# Editing a nanobody against a Flavobacteriales nuclear transport factor 2 family protein

Target, a nuclear transport factor 2 family protein from Flavobacteriales: MKKYILFTIIAFVAFSCETKTVEVETGGGEIVMGQYAGEKLFFASDETVEIAKTMVNAYSNKDFDLVNQYSADTVYFKPPQGGEYIPIPIPANDFLAMLTDPYDSIVRNIRSIVPLKRKEGDNAGVYINFDETTYGKDGTVTKSNIIDRMWVRDGKVYRIEQWVAESN

Starting nanobody, numbered sequentially along the chain: DVQLQESGGGLVQAGGSLRLSCAASGSTSGIYIMGWWRQAPGKEREFVARILYGGDTYLADSVKGRFTISIDSAENTLALQMNRLKPEDTAVYYCFAFAGRKYWGQGTQVTVSS

Backbone model:
Amino acid sequence: MKKYILFTIIAFVAFSCETKTVEVETGGGEIVMGQYAGEKLFFASDETVEIAKTMVNAYSNKDFDLVNQYSADTVYFKPPQGGEYIPIPIPANDFLAMLTDPYDSIVRNIRSIVPLKRKEGDNAGVYINFDETTYGKDGTVTKSNIIDRMWVRDGKVYRIEQWVAESN
Amino acid sequence: DVQLQESGGGLVQAGGSLRLSCAASGSTSGIYIMGWWRQAPGKEREFVARILYGGDTYLADSVKGRFTISIDSAENTLALQMNRLKPEDTAVYYCFAFAGRKYWGQGTQVTVSS
């Protein structure tokens, strides 16, 4: 009789599972390899999201001044084919013109942006996924899905790795 | 630094073909863009063709369908195959590479006779 009242009180011990409601401050996964292996990833600031968004849109708008503004003195670019990082000195106008000159227009539609950082790091790796349609001066239309990982430090992009899947 | 050496220029009759080559040497691992520009007497240097690392190509309208740009990975050389040549293709052809900065070859003369 009296023991059954005690068992009802034990049901309230299940509220200690409220410790399971501690928000996961990271949510960004983990680093598996290299000198930081085992470290958790955290979401970086909204500023890093806006920087990546600005860079993607500035390129397609052929706003090279805006690309330069958000770039470090040199941007290290790893193309989708792999290989070594290619140093791109800023201002990058000639380089960007060589890439964009074939097209009358470039249309980008951003799907998602995921900014990741180490707890103690001074940089963020921002993954930005977008579709790109290019309208060539020759009338060719090409569609691709692109993922850039943009590395941001002190409000500037200093490294980009790119992955591309063509749709046409 | 990157050094660029063109070859394959010469005299050809209209309607004929030539193949230009460009050998890159030095610090070539950073090359992302290679291409060809040309300069006719009394004119400014004009774009002909470029190729990106990974094979994406773009040709000027004046040569599209007649010229082909390629990289021979076995010989580490850039090529420009020029078919159905016209007198207006007469120019000095310059190899170009972008590897952090722009590099130019010394040029090779192409002359197309009527």

All structures and changes in binding described here were computed, not measured.

## Step 1. p.Gly54Thr and p.Lys102His

Together, p.Gly54Thr in CDR2 and p.Lys102His in CDR3 were predicted to destabilize the complex severely. In the starting design, binder Gly54 grazed target Gln81, and binder Lys102 formed a salt bridge with target Asp94. The variant could not be placed reliably on the target. Threonine may have crowded the loop, and the shorter, mostly neutral histidine may have given up the salt bridge, but the effects could not be separated. The starting design remained the parent.

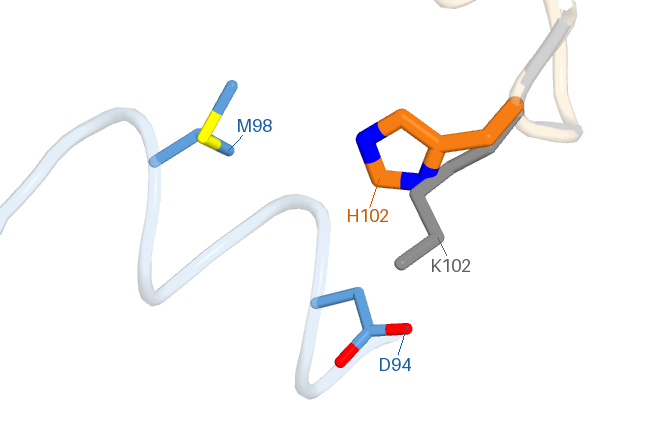
Close-up of p.Lys102His overlaid on the parent's pose near target Asp94 and Met98, with the old side chain gray, the new one orange and target residues blue. Each close-up shows one of several predicted models, with close polar atoms joined by dashes; a bond that most other predictions lack is treated as absent in the text.

## Step 2. p.Gly30Leu and p.Phe96Met

Predicted binding improved with p.Gly30Leu in CDR1 and p.Phe96Met in CDR3. Binder Gly30 had only brushed target Ile86, whereas leucine packed against target Glu84. Binder Phe96 had rested on target Met98; methionine hardly reached it, but binder Phe98 now made that contact. The gain plausibly came from added packing in CDR1, a rearranged fit in CDR3, or both. This variant became the parent.

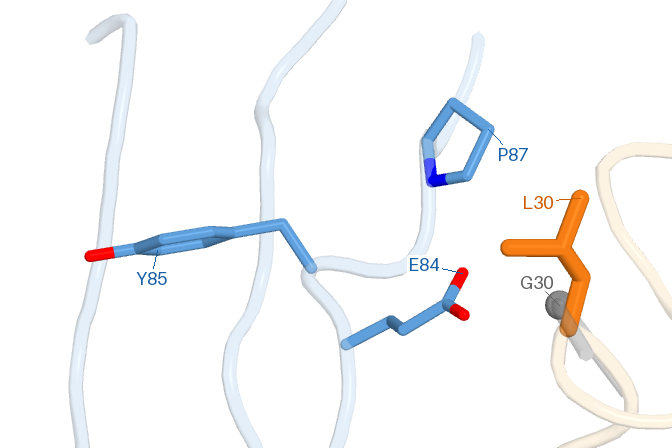
Close-up of p.Gly30Leu with target Glu84, Tyr85 and Pro87.

## Step 3. p.Leu52Met and p.Gly100Trp

The variant carrying p.Leu52Met in CDR2 and p.Gly100Trp in CDR3 was predicted to bind far more weakly. Binder Leu52 had made a hydrophobic contact with target Leu99, and binder Gly100 had lain at the edge of target Pro87 and Pro89. No dependable pose emerged. There may have been too little room for an indole beside the rigid prolines, though the more flexible methionine could also have contributed. Both edits were dropped.

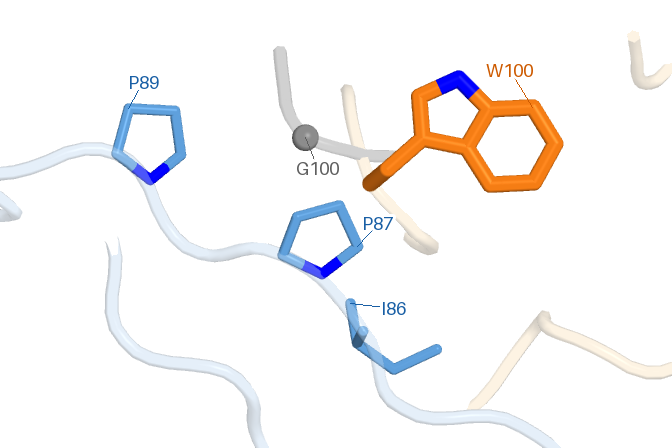
Close-up of p.Gly100Trp with target Ile86, Pro87 and Pro89.

## Step 4. p.Tyr32Met and p.Tyr58Leu

Combining p.Tyr32Met in CDR1 with p.Tyr58Leu in CDR2 was expected to reduce affinity sharply. The ring of binder Tyr32 had sat against a hydrophobic patch of target Phe77, Pro79, Ile86 and Phe95, while binder Tyr58 lay on target Asp101 and Pro102. The variant's placement was uncertain. Methionine lacks the broad, flat face that suits such a patch, a possible explanation, although either edit could have been responsible. The parent stood.

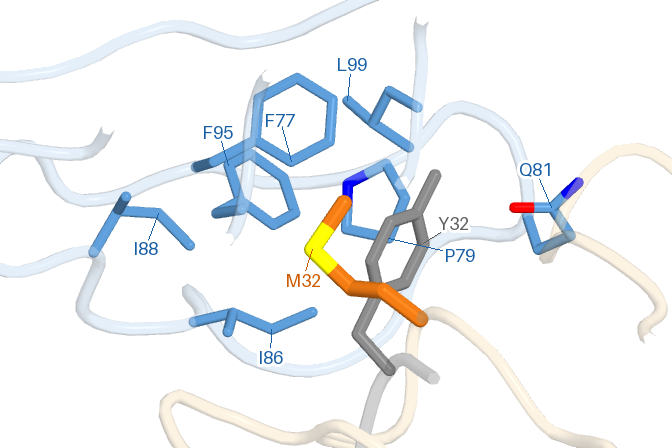
Close-up of p.Tyr32Met with target Phe77, Pro79, Gln81, Ile86, Ile88, Phe95 and Leu99.

## Step 5. p.Arg50Trp

On its own, p.Arg50Trp in CDR2 greatly reduced predicted binding. Binder Arg50 had donated a hydrogen bond to the backbone of target Met98, and with tryptophan the complex had no well-defined pose. Arginine can extend its hydrogen-bond donors to a backbone carbonyl in a way that a rigid indole probably could not copy. Arg50 was retained.

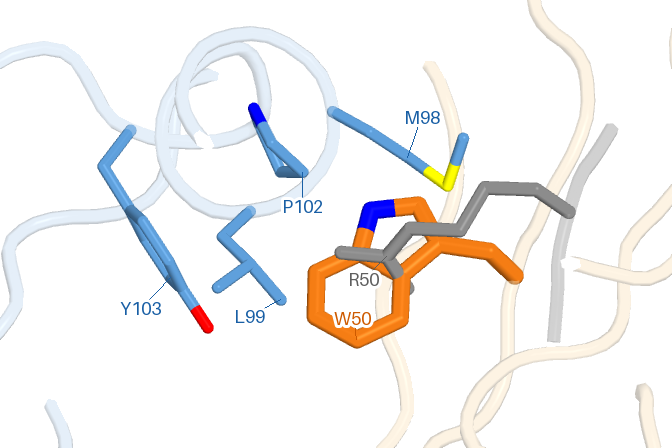
Close-up of p.Arg50Trp with target Met98, Leu99, Pro102 and Tyr103.

## Step 6. p.Ser29Ile, p.Gly54Leu and p.Gly100Tyr

Three edits, p.Ser29Ile in CDR1, p.Gly54Leu in CDR2 and p.Gly100Tyr in CDR3, were jointly predicted to destabilize the complex greatly. Binder Ser29 had hydrogen-bonded to target Glu84. Binder Gly54 had skimmed target Gln81, and binder Gly100 the target's Pro87 and Pro89. The variant yielded no trustworthy pose. Isoleucine has no hydroxyl to offer a carboxylate, and both glycine replacements added bulk where space may have been tight, so several causes were possible. None of the edits was kept.

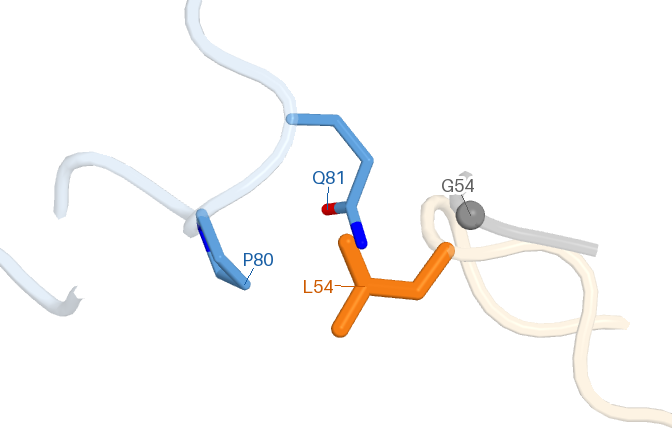
Close-up of p.Gly54Leu overlaid on the parent's pose, with target Pro80 and Gln81.

## Step 7. p.Tyr53Gly and p.Phe98Trp

With p.Tyr53Gly in CDR2 and p.Phe98Trp in CDR3, the nanobody was predicted to bind more tightly. Binder Phe98 had packed against target Ile88, Phe95 and Met98; tryptophan kept those partners and also reached target Pro89. Meanwhile, removing the ring of binder Tyr53 left only a light touch on target Gln81, and binder Lys102 lost both its packing and its salt bridge with target Asp94. The larger indole may have covered enough hydrophobic surface to outweigh these losses, though this step did not isolate it. The pair was carried forward.

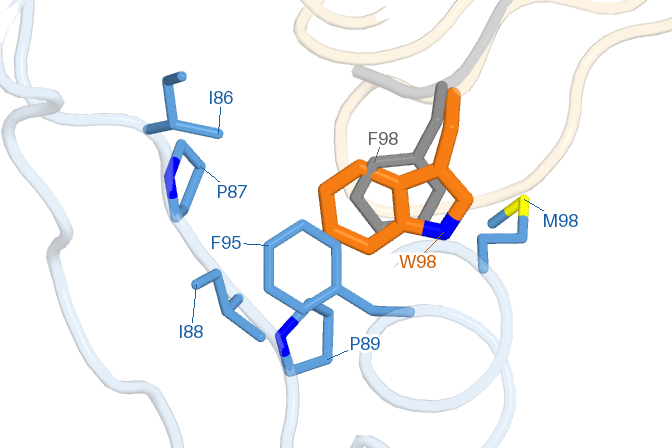
Close-up of p.Phe98Trp with target Ile86, Pro87, Ile88, Pro89, Phe95 and Met98.

## Step 8. p.Met96Tyr and p.Trp98Met

The CDR3 edits p.Met96Tyr and p.Trp98Met were expected to reduce affinity. At binder position 96, tyrosine grazed target Met98 just as methionine had. At binder position 98, methionine kept target Phe95 and picked up Asp94, but gave up tryptophan's contacts with target Ile88, Pro89 and Met98. Binder Lys102 moved off target Met98 and regained its packing and salt bridge with Asp94. That exposed ion pair apparently did not make up for the lost hydrophobic packing. The parent was unchanged.

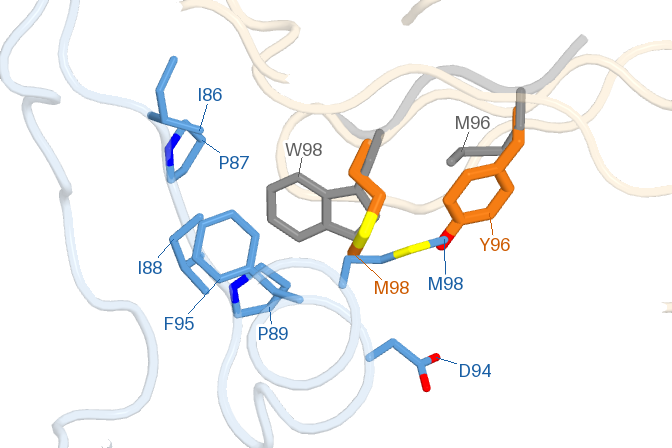
Close-up of p.Trp98Met and p.Met96Tyr with target Ile86, Pro87, Ile88, Pro89, Asp94, Phe95 and Met98.

## Step 9. p.Gly53Ile, p.Tyr58Gly and p.Gly100Ser

The combination of p.Gly53Ile and p.Tyr58Gly in CDR2 with p.Gly100Ser in CDR3 was predicted to stabilize the complex. Binder Ile53 restored packing against target Gln81. Binder Ser100 hydrogen-bonded to the backbone of target Pro87, which glycine had merely brushed. Binder Gly58 surrendered tyrosine's packing on target Asp101 and Pro102, staying only faintly in touch with the proline.

Other contacts shifted too. Binder Leu30 reached target Ile86, framework Trp37 met target Met98, and binder Arg50 added a hydrogen bond to the backbone of target Leu99, while binder Trp98 left target Pro89. This suggested that the nanobody had settled differently on the surface, with no single edit clearly responsible. All three passed into the new parent.

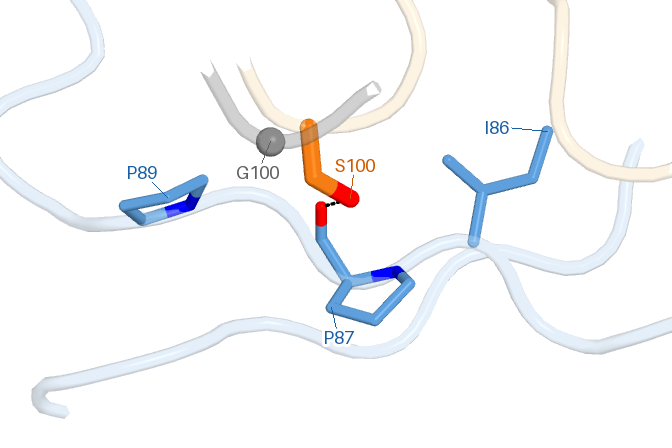
Close-up of p.Gly100Ser with target Ile86, Pro87 and Pro89.

## Step 10. p.Ile53Arg

The single CDR2 edit p.Ile53Arg was expected to enhance affinity. Binder Ile53 had packed only against target Gln81. Arginine preserved that contact, added target Pro79 and hydrogen-bonded to the backbone of target Gly82. A long side chain with a polar tip seemed well suited to this target loop, where the stem could pack while the guanidinium found a carbonyl. Arg53 was adopted.

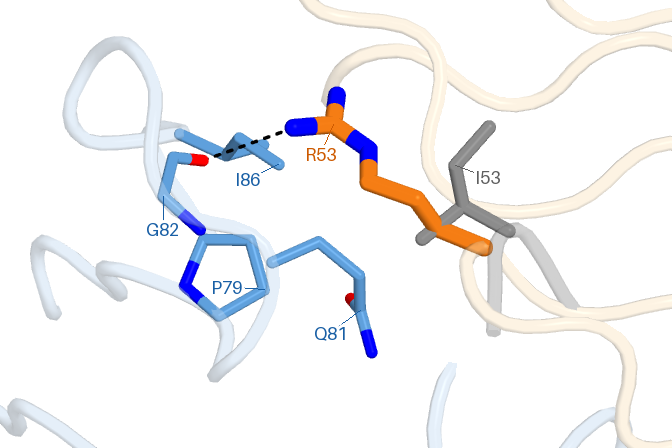
Close-up of p.Ile53Arg with target Pro79, Gln81, Gly82 and Ile86.

## Step 11. p.Ser29Thr and p.Arg50Ala

Predicted binding fell steeply with p.Ser29Thr in CDR1 and p.Arg50Ala in CDR2. Binder Ser29 had hydrogen-bonded to target Glu84. Binder Arg50 had bonded to the backbone of target Met98 and Leu99 and leaned on Pro102. No convincing pose was found for the variant. Threonine retains a hydroxyl, whereas alanine removes nearly all of arginine's side chain, so position 50 was the likelier cause, in line with step 5. Neither edit was retained.

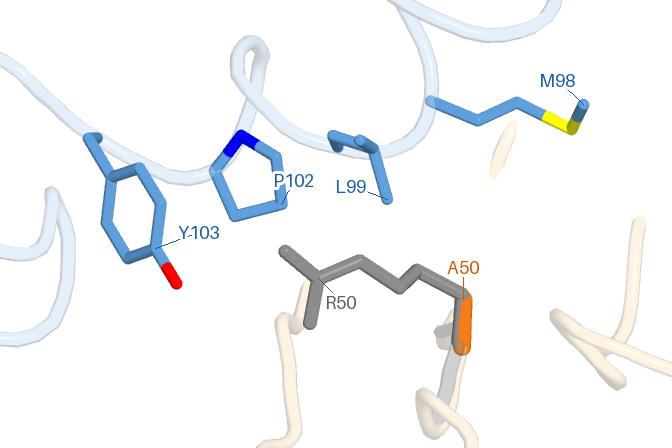
Close-up of p.Arg50Ala overlaid on the parent's pose, with target Met98, Leu99, Pro102 and Tyr103.

## Step 12. p.Leu30Ala, p.Tyr32Leu and p.Arg50Ser

A variant with p.Leu30Ala and p.Tyr32Leu in CDR1 and p.Arg50Ser in CDR2 was predicted to bind much more weakly. In the parent, binder Leu30 covered target Glu84 and Ile86, binder Tyr32 lay against target Phe77, Pro79, Ile86, Phe95 and Leu99, and binder Arg50 held the backbone of target Met98 and Leu99. The variant's binding mode could not be resolved. Every edit shrank a contacting side chain, probably costing both packing and hydrogen bonds in unknown proportions. The parent was kept.

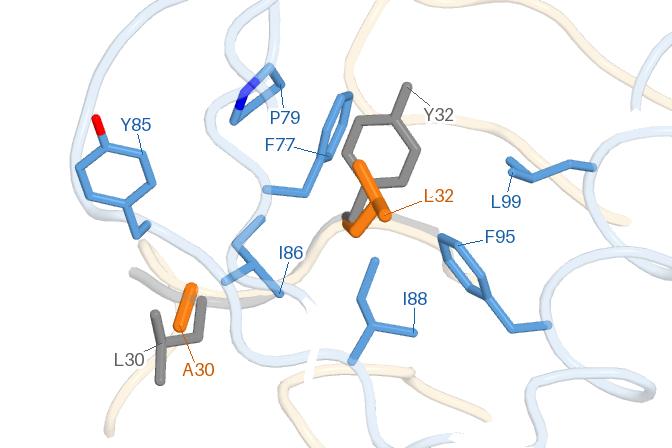
Close-up of p.Tyr32Leu and p.Leu30Ala with target Phe77, Pro79, Tyr85, Ile86, Ile88, Phe95 and Leu99.

## Step 13. p.Arg50Glu and p.Gly58Tyr

The CDR2 pair p.Arg50Glu and p.Gly58Tyr was predicted to destabilize the complex strongly. Binder Glu50 only grazed target Met98 and Pro102, and arginine's backbone hydrogen bonds were gone, as expected of a carboxylate that cannot donate to carbonyls. Binder Tyr58 gained on glycine locally, packing against target Pro102 and Tyr103 and hydrogen-bonding to the latter. However, binder Leu30, Ile33 and Trp37 lost their packing on target Ile86, Leu99 and Met98, respectively. The new contacts at the rim seemed insufficient to offset these losses, and both edits were discarded.

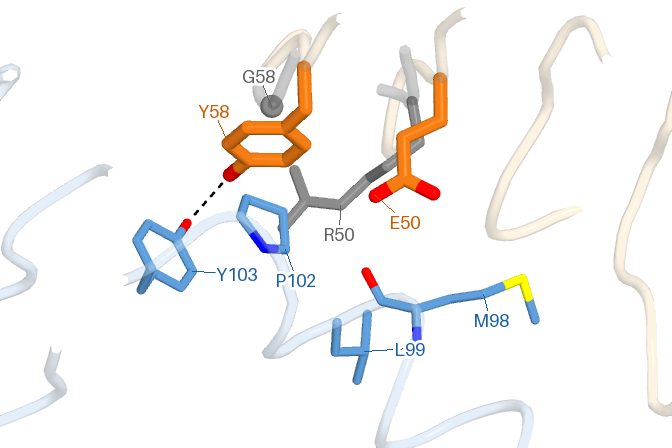
Close-up of p.Arg50Glu and p.Gly58Tyr with target Met98, Leu99, Pro102 and Tyr103.

## Step 14. p.Leu59Val

After p.Leu59Val in CDR2, predicted binding was essentially unchanged. Binder Leu59 had no consistent contact with the target, and valine only brushed target Pro102. A conservative swap at the fringe of the interface presumably had little to gain or lose. The parent kept Leu59.

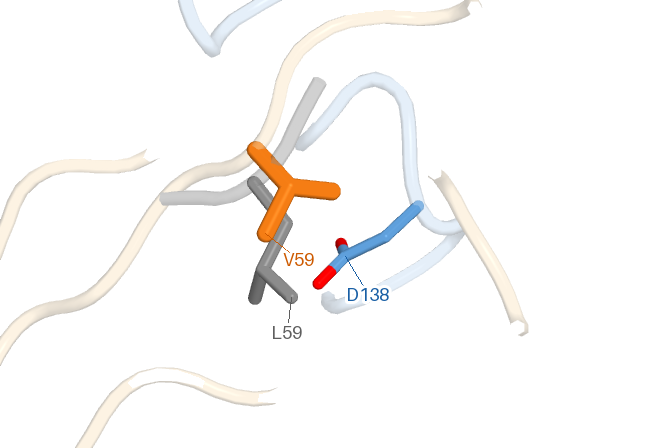
Close-up of p.Leu59Val with target Asp138.

## Step 15. p.Trp98Met

Made alone, p.Trp98Met in CDR3 was expected to reduce affinity. Binder Trp98 had packed against target Ile86, Ile88, Phe95 and Met98. Methionine kept the latter pair and touched target Asp94, but lost the isoleucines. Binder Ser100 exchanged its hydrogen bond to the backbone of target Pro87 for packing on Pro89, and binder Lys102 recovered its salt bridge with target Asp94. As in step 8, the salt bridge returned in a design predicted to be weaker, suggesting that the indole's reach between the target's strand and helix mattered more. Trp98 stayed.

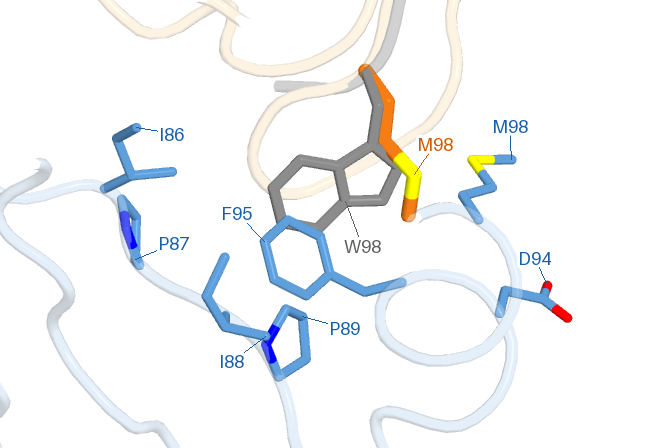
Close-up of p.Trp98Met with target Ile86, Pro87, Ile88, Pro89, Asp94, Phe95 and Met98.

## Step 16. p.Gly58Leu

The nanobody was predicted to bind more weakly with p.Gly58Leu in CDR2. Leucine packed against target Pro102, which glycine had hardly reached, and binder Ser100 gained target Pro89. Yet binder Leu30, Ile33 and Trp37 lost their contacts with target Ile86, Leu99 and Met98, as they had with tyrosine here in step 13. A bulky residue at binder position 58 may have propped the nanobody away from its closest fit. The edit was not kept.

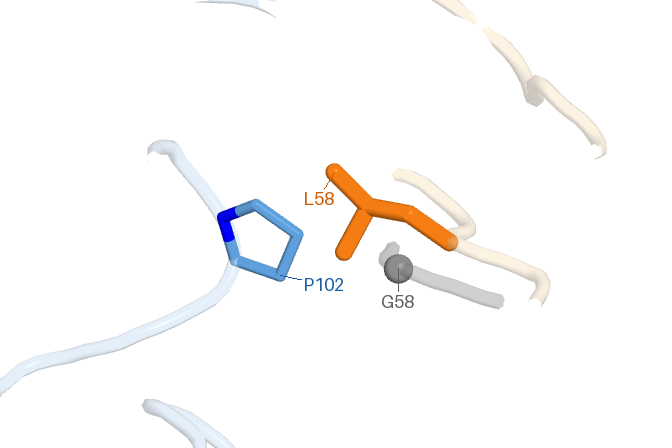
Close-up of p.Gly58Leu with target Pro102.

## The resulting design

The best design came from step 10 and differed from the start by p.Gly30Leu, p.Tyr53Arg, p.Tyr58Gly, p.Phe96Met, p.Phe98Trp and p.Gly100Ser. It was predicted to bind far more tightly than the starting nanobody, with a confidently modelled interface.

Final sequence: DVQLQESGGGLVQAGGSLRLSCAASGSTSLIYIMGWWRQAPGKEREFVARILRGGDTGLADSVKGRFTISIDSAENTLALQMNRLKPEDTAVYYCMAWASRKYWGQGTQVTVSS

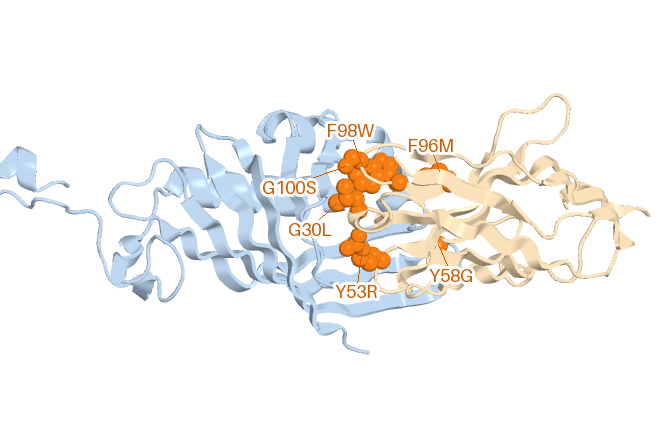
The whole final complex, with the target pale blue, the binder pale orange and side chains that differ from the start shown as orange spheres.

## What the predictions favor for this target

The predictions favored broad coverage of the hydrophobic surface formed by the target's strands (Phe77, Ile86, Ile88) and helix (Phe95, Met98, Leu99). Binder Tyr32 and Trp98 supplied large aromatic faces, supported by Leu30, Ile33, Trp37 and Leu52. Tryptophan at 98 was preferred to methionine in a direct comparison, even at the cost of the salt bridge to target Asp94. The case for Tyr32 rested on its contacts and on combined edits.

Around this surface, the predictions favored hydrogen-bond donors that could reach the target's backbone: binder Arg50 to Met98 and Leu99, Arg53 to Gly82, and Ser100 to Pro87. Every variant lacking Arg50 fared far worse, and arginine outperformed isoleucine at 53. Binder Ser29, Asp56 and Lys64 added hydrogen bonds to target Glu84, Tyr103 and the Lys137 backbone, respectively, though their individual worth was not established.

The changes to avoid were replacing Arg50, shrinking the aromatic side chains at binder positions 32 and 98, and adding bulk at 58, where glycine was favored. Larger residues at 54 and aromatics at 100 also appeared only in much poorer variants, although always alongside other edits. A new local contact was not enough to improve predicted binding when packing on the target's hydrophobic surface was lost with it.